The target is an AlpA family phage regulatory protein from Gluconobacter. Its site spans a helical surface and neighboring strands joined by a loop.

Target sequence: MFEMSETLDQLLTAQEVAGKLRTTQSNLYRKIKAGRFPAPIQLSVRCVRWRESDVVRWLNSLPTSAPSEADLETA

Starting antibody Fv: VH: QVQLQQSGAELVRPGTSVKVSCKASGYTFPFYAMQWIKQRPGQGLEWIGVILPINDLTDYNANFKGKATLTADKSSSIVYMQLSSLTSDDSAVYFCARDNNGEGRAILYWGQGTTLTVSS VL: DVVMTQTPLSLPVSLGDQASISCSSSQSGLNSNGEPQMHWYLQKPGQSPKLLIYKVSNRASGVPDRFSGSGSGTYFTLKISRVEAEDLGVYFCSQARFDTETFGGGTKLEIK

Predicted starting complex, target first:
Amino acid sequence: MFEMSETLDQLLTAQEVAGKLRTTQSNLYRKIKAGRFPAPIQLSVRCVRWRESDVVRWLNSLPTSAPSEADLETA
Amino acid sequence: QVQLQQSGAELVRPGTSVKVSCKASGYTFPFYAMQWIKQRPGQGLEWIGVILPINDLTDYNANFKGKATLTADKSSSIVYMQLSSLTSDDSAVYFCARDNNGEGRAILYWGQGTTLTVSS
Amino acid sequence: DVVMTQTPLSLPVSLGDQASISCSSSQSGLNSNGEPQMHWYLQKPGQSPKLLIYKVSNRASGVPDRFSGSGSGTYFTLKISRVEAEDLGVYFCSQARFDTETFGGGTKLEIK
């Protein structure tokens, strides 16, 4: 049984997170090791989950491929 | 590729202890739980317990509490199982096996097994 | 505690026969998403177990399509449509629940 929060904040497995990000679990754990992705909630020894809101917050923090303002000013 | 290489066969006397190792490679070792499974000759498989190396959390089958102790060395990517107060009932093949951390928790990767013989 | 009952304990066959192995659980192994947590393994003599079927009916990579799994709730079946020599060994079902793993007693598939 996982720890409940609000009904809108679902808990995701590693497989579900990797699927949503179109990557692999191996890549997720490399990012976590490097400090570049949020660590999961530890429900038990074999059971970890991510809050969906934490994954979304991480996505919103990433830069886009838009040109820098310095480059646009020189155009 | 994922590989689990276990230490060699052990022949030991009753009442002693033994430490079996499982060397892991090919993946981000600390983030995947490692299970241990016992198989007595001609018998089925019995789950002993599990360790998650990143934080050293463990869980044990009640039948193995006090018998088995799981530890991990993250720097060398090795999991250890120590068996104490050995008796003939402990004679078996022991497998380490990697958890996949996903739904289903199917065990895809198994070590080759370590044979323990306890004889007087 | 979960009890897994596997039948038969021994299954003698001729090569080319169809084989069927049953596994029942005292408790459902469903996760929070309602997906079954039942798996099948084959252990050949002198080897470690190898995954055949995961989550009831999904063949692991490299497993021939003559292997099929089915079932729901607490009753599950593994079928082999045409037994080959490489299929001989001991078959185990398993149920994962939270942190624990419970195995069936095994079915030895052997030549008559």

Binder residues are marked HC (heavy chain) or LC (light chain), and unmarked residues are the target's. Numbering is sequential along each chain. The target's Tyr29, Arg30, Ile32 and Lys33 are helical, Gln42 and Cys47 to Arg49 lie in strands, and Val45 and Arg46 sit in the loop. All structures and binding outcomes here come from computation, not experiment. Each mutant is compared with its parent, the best design so far.

HC Phe31 in CDR-H1 rests against Tyr29, Ile32 and Lys33, and HC Glu103 in CDR-H3 against Thr13. What do HC F31M and E103Y do?

Prediction: The effect is negative. No reliable pose emerges, so contacts cannot explain why.

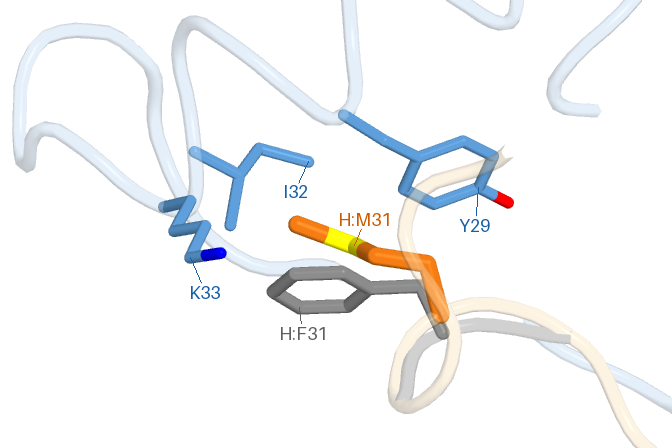
HC F31M is overlaid on the parent's pose near Tyr29, Ile32 and Lys33, with the old side chain gray, the new orange and target residues blue. In every panel, a dashed line is a polar contact in that particular model; the text follows the consensus of the predictions, so the two can differ.

HC Tyr32 contacts Tyr29, while HC Ile51 in CDR-H2 grazes Val45. How do HC Y32L and I51L fare?

Prediction: The pair is predicted to be neutral. Both leucines keep those contacts, suggesting that HC position 32 can meet Tyr29 without a ring.

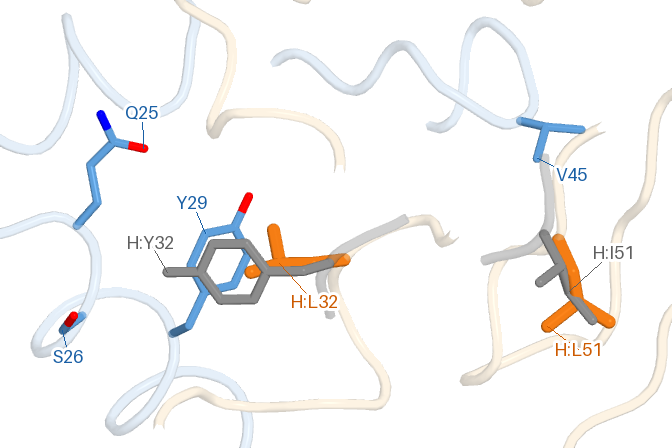
HC Y32L and I51L appear with Gln25, Ser26, Tyr29 and Val45.

HC Phe31 covers the helical patch, and HC Gln35 lightly touches Arg46. What follows from HC F31E and Q35W?

Prediction: The mutant is predicted to bind worse and cannot be placed reliably. A charge beside Ile32 or crowding by tryptophan could be responsible.

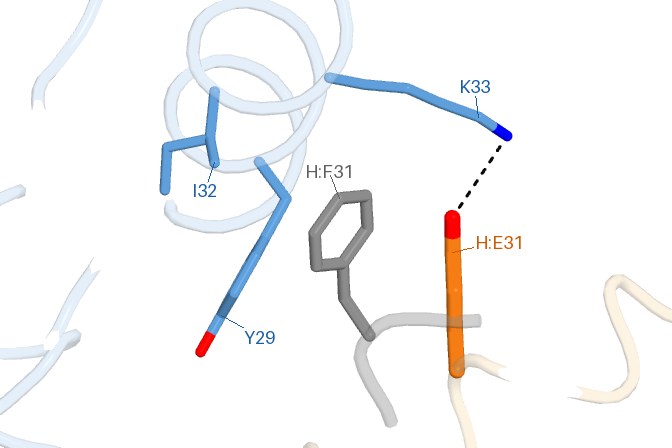
HC F31E appears with Tyr29, Ile32 and Lys33.

HC Leu52 skims Gln42 and Val45, and HC Arg105 lies against Arg46. What about HC L52M with R105K?

Prediction: The effect is positive, and this becomes the parent. HC Met52 settles against Gln42, while HC Lys105 only brushes Gln15 and Gln25. Moving a positive charge away from Arg46 probably eases repulsion, though the methionine may also contribute.

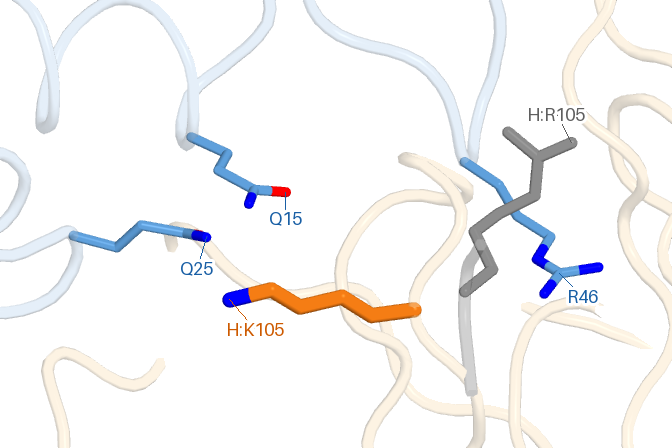
HC R105K appears with Gln15, Gln25 and Arg46.

HC Thr28 meets Tyr29 and Arg30, and HC Gly102 just reaches Arg46. What happens with HC T28E and G102D?

Prediction: The substitutions are predicted to be beneficial and are carried forward. HC Glu28 keeps the packing and adds salt bridges to Arg30 and Lys33. HC Asp102 grazes Gln15, and HC Lys105 now hydrogen-bonds to the Arg46 backbone. Added acids plausibly complement this basic surface.

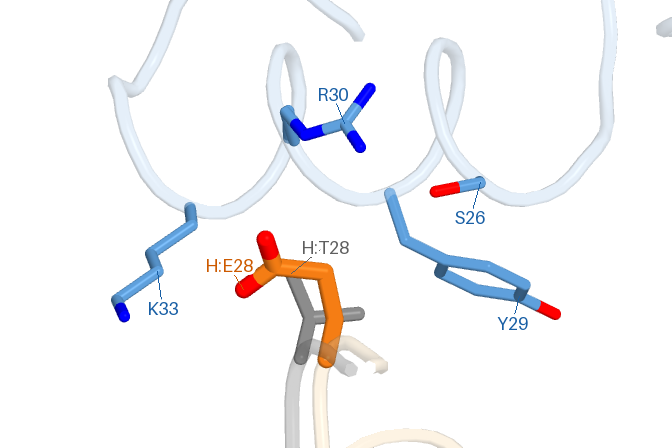
HC T28E appears with Ser26, Tyr29, Arg30 and Lys33.

HC Thr58 brushes Val45, and HC Asp99 in CDR-H3 forms a salt bridge with Arg46. How do HC T58Y and D99R compare?

Prediction: The effect is strongly negative, with no dependable pose. Reversing the charge facing Arg46 is the likeliest cause, although it is not tested alone.

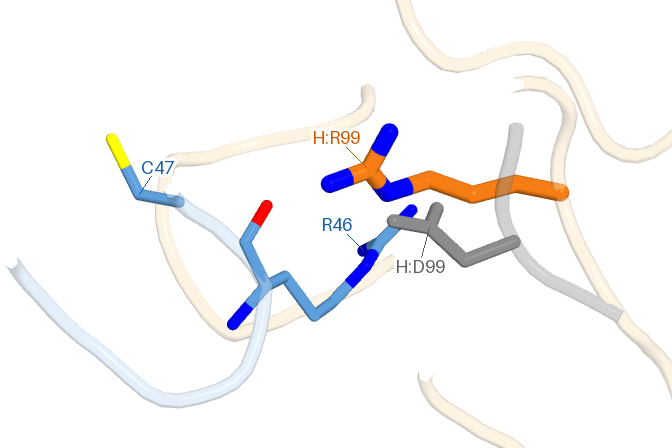
HC D99R is overlaid on the parent's pose near Arg46 and Cys47.

HC Lys105 hydrogen-bonds with Arg46. LC Asp99 in CDR-L3 bonds to Ser44 and the backbone of Val45 and Arg46. What do HC K105P and LC D99N do?

Prediction: The effect is neutral, and the parent stays. The proline hardly reaches Arg46, but LC Asn99 retains the bonds to Ser44 and Val45, and the LC Phe98 backbone gains one to Arg46. A similarly shaped amide seems an adequate stand-in here.

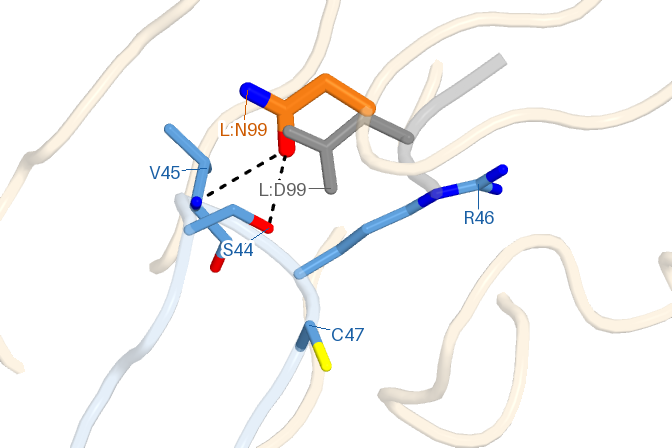
LC D99N appears with Ser44, Val45, Arg46 and Cys47.

With HC Phe31 on the helix and LC Asp99 bonded to the loop, what comes of HC F31S and LC D99A?

Prediction: This mutant is predicted to bind far worse. Its pose is uncertain, but such small side chains presumably give up both aromatic packing and hydrogen bonds.

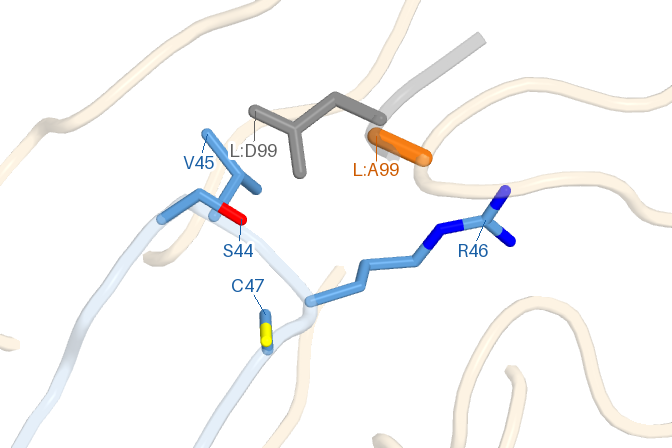
LC D99A appears with Ser44, Val45, Arg46 and Cys47.

HC Glu103 touches Thr13 and pairs with Arg49, while the LC Thr100 backbone hydrogen-bonds to Arg46. How do HC E103P and LC T100P fare?

Prediction: The mutant is predicted to bind better and becomes the parent. HC Pro103 nestles against Arg46 and Cys47, HC Ala33 meets Arg46, and HC Asp59 meets Val45. LC Pro100 has no stable contact, and several hydrogen bonds around the target loop disappear. New packing and stiffer binder loops may outweigh those losses.

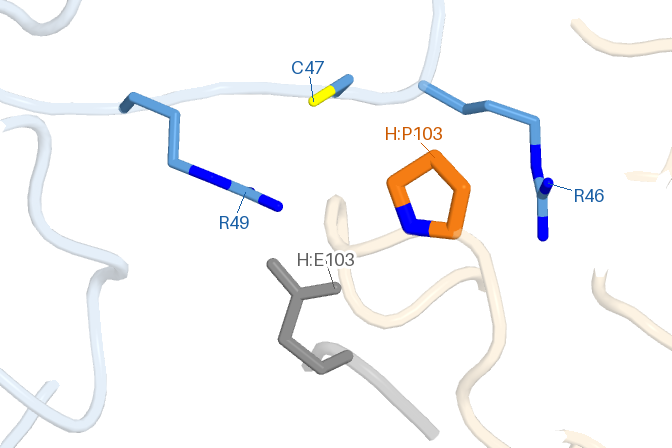
HC E103P appears with Arg46, Cys47 and Arg49, the old binder overlaid on the new pose.

Neither HC Pro30 nor LC Asn33 in CDR-L1 consistently touches the target. What about HC P30E with LC N33D?

Prediction: The effect is neutral, so neither is kept. HC Glu30 forms a salt bridge with Lys33, and LC Asp33 stays out of steady contact. Lys33 already pairs with HC Glu28, so another acid may add little.

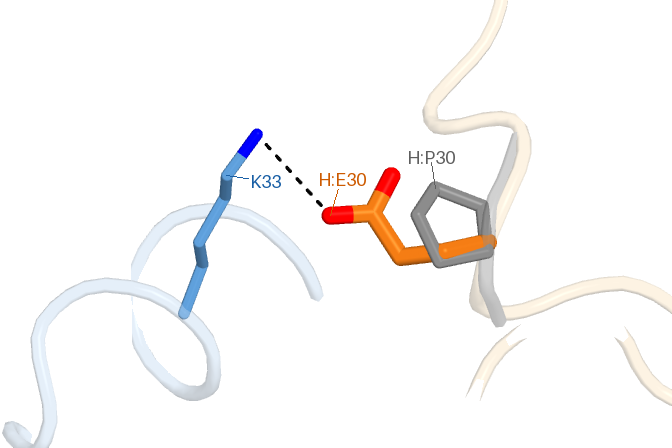
HC P30E appears with Lys33.

In CDR-H2, HC Asn55 hydrogen-bonds to Gln42 and HC Leu57 leans on Val45. What if HC N55L and L57N exchange these side chains?

Prediction: The exchange is predicted to be strongly deleterious. HC Leu55 contacts Gln42 and HC Asn57 takes over the hydrogen bond, but contacts elsewhere with Lys33, Arg46 and Val48 are lost. The placement of polar and nonpolar groups apparently matters to the wider fit.

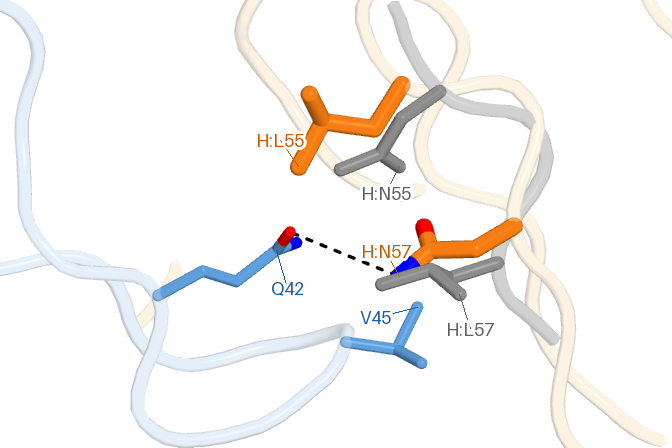
HC N55L and L57N appear with Gln42 and Val45.

HC Phe31 sits on the helix, and HC Met52 now only skirts Gln42, Val45 and Val48. What follows from HC F31Y and M52K?

Prediction: The effect is strongly negative. Both positions keep their partners, so their own contacts do not explain it. Elsewhere, packing on Val45 and Arg46 is rearranged.

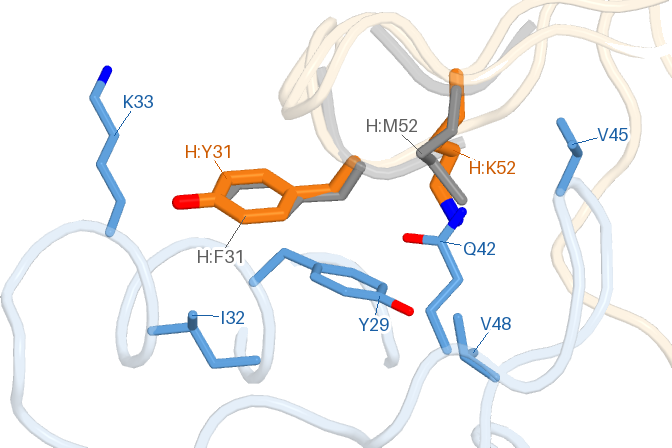
HC F31Y and M52K appear with Tyr29, Ile32, Lys33, Gln42, Val45 and Val48.

HC Asn101 lies against Val48, its backbone bonding to Val48 and Arg49. What happens when HC N101S accompanies HC F31Y at the helical patch?

Prediction: The mutant is predicted to bind much worse. HC Tyr31 keeps the helix contacts, while HC Ser101 leaves the strand and merely grazes Ala14, Gln25 and Tyr29. Lost strand pairing is a plausible cause, but the tyrosine hydroxyl may also cost something.

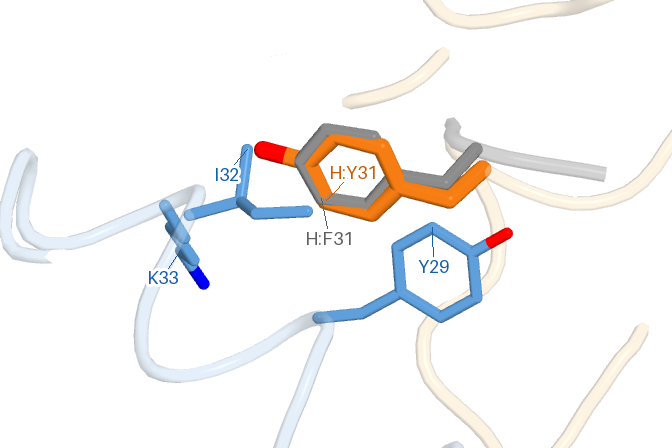
HC F31Y appears with Tyr29, Ile32 and Lys33.

HC Tyr32 touches Tyr29, and HC Asn55 bonds to Gln42. How do HC Y32F and N55I compare?

Prediction: The pair is predicted to be deleterious. HC Phe32 still meets Tyr29, whereas HC Ile55 touches Gln42 without a hydrogen bond. Since HC position 32 accepts leucine in an earlier mutant, the missing bond is the likelier cause.

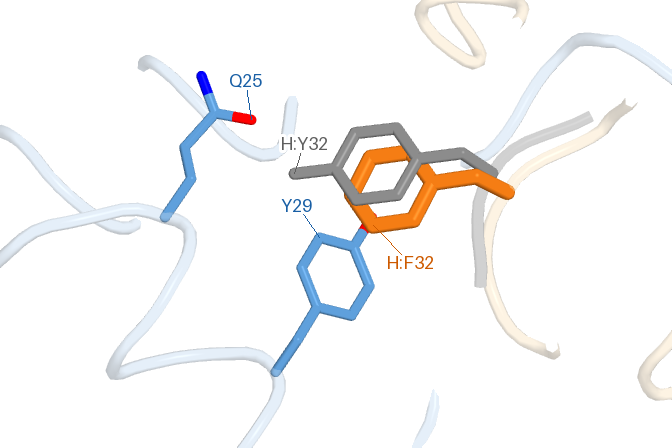
HC Y32F appears with Gln25 and Tyr29.

HC Asp59 contacts Val45, and LC Asp99 now forms a salt bridge with Arg46. What do HC D59N and LC D99S do?

Prediction: A large negative effect results. HC Asn59 stays on Val45, but LC Ser99 loses steady contact and HC Asn101 separates from Val48. Serine is probably too short to hold the loop as aspartate or asparagine can.

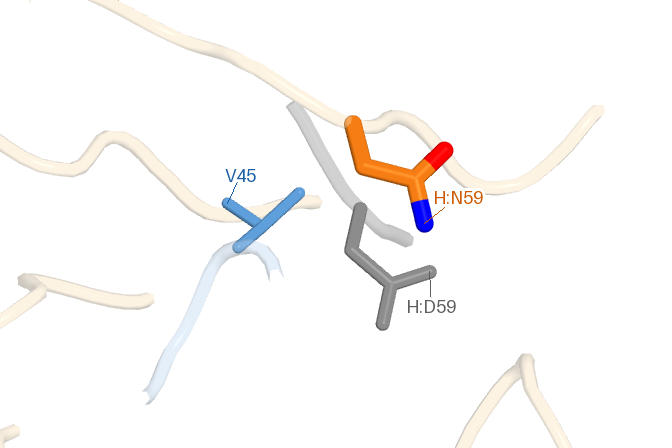
HC D59N appears with Val45.

HC Phe31 covers Tyr29, Ile32 and Lys33, and HC Asp99 pairs with Arg46. What comes of HC F31T and D99K?

Prediction: They are predicted to be highly deleterious, and no trustworthy pose is found. A positive charge facing Arg46 and the loss of the ring could both contribute.

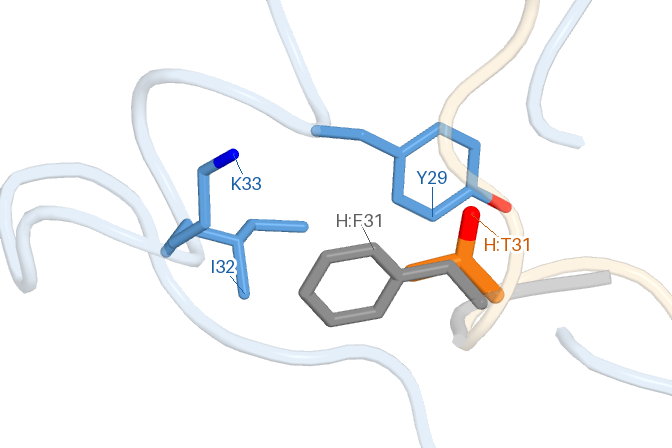
HC F31T is overlaid on the parent's pose near Tyr29, Ile32 and Lys33.

HC Met52 lies loosely by Gln42, Val45 and Val48. HC Asp102 now has a backbone bond with Arg46 and a salt bridge with Arg49. How do HC M52K and D102E fare?

Prediction: The mutant is predicted to bind far worse. HC Lys52 keeps the faint contacts, while HC Glu102 loses both interactions and only brushes Thr13. The longer acid may fit poorly, and lysine may be unwelcome beside the valines.

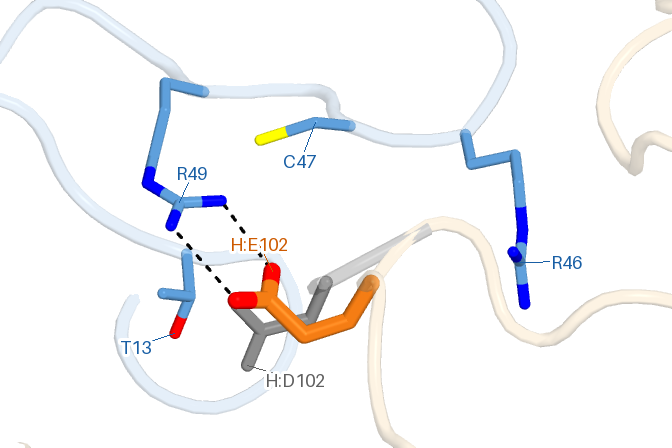
HC D102E appears with Thr13, Arg46, Cys47 and Arg49.

The best design carries HC T28E, L52M, G102D, E103P and R105K with LC T100P. It is predicted to bind far better than the starting antibody, with a confidently modelled interface.

Final sequence: VH: QVQLQQSGAELVRPGTSVKVSCKASGYEFPFYAMQWIKQRPGQGLEWIGVIMPINDLTDYNANFKGKATLTADKSSSIVYMQLSSLTSDDSAVYFCARDNNDPGKAILYWGQGTTLTVSS VL: DVVMTQTPLSLPVSLGDQASISCSSSQSGLNSNGEPQMHWYLQKPGQSPKLLIYKVSNRASGVPDRFSGSGSGTYFTLKISRVEAEDLGVYFCSQARFDPETFGGGTKLEIK

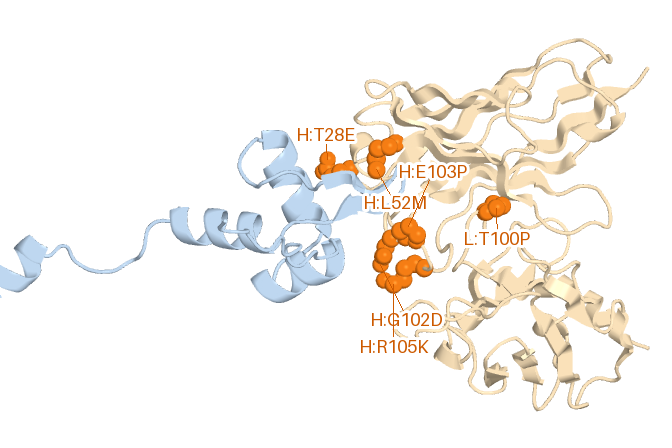
The final complex shows the target in pale blue and the binder in pale orange, with side chains changed from the start as orange spheres.

For this target, the predictions favor acids placed against its basic residues: HC Asp99 and LC Asp99 at Arg46, HC Asp102 at Arg49, and HC Glu28 by Arg30 and Lys33. They favor nonpolar packing from HC Phe31 on the helix, HC Val50 and Leu57 on Val45, and HC Pro103 on Arg46 and Cys47. Hydrogen bonds to the strands come from the HC Asn55 amide at Gln42 and the HC Asn101 backbone at Val48. HC position 32 appears more tolerant.

Because the substitutions come in pairs, each individual role is an inference. With that caution, the predictions favor avoiding positive charge at HC positions 52 and 99, nonpolar residues at HC 55, and very small ones at LC 99. They also favor keeping HC Phe31, since every mutant replacing it, even with tyrosine, is predicted to bind worse.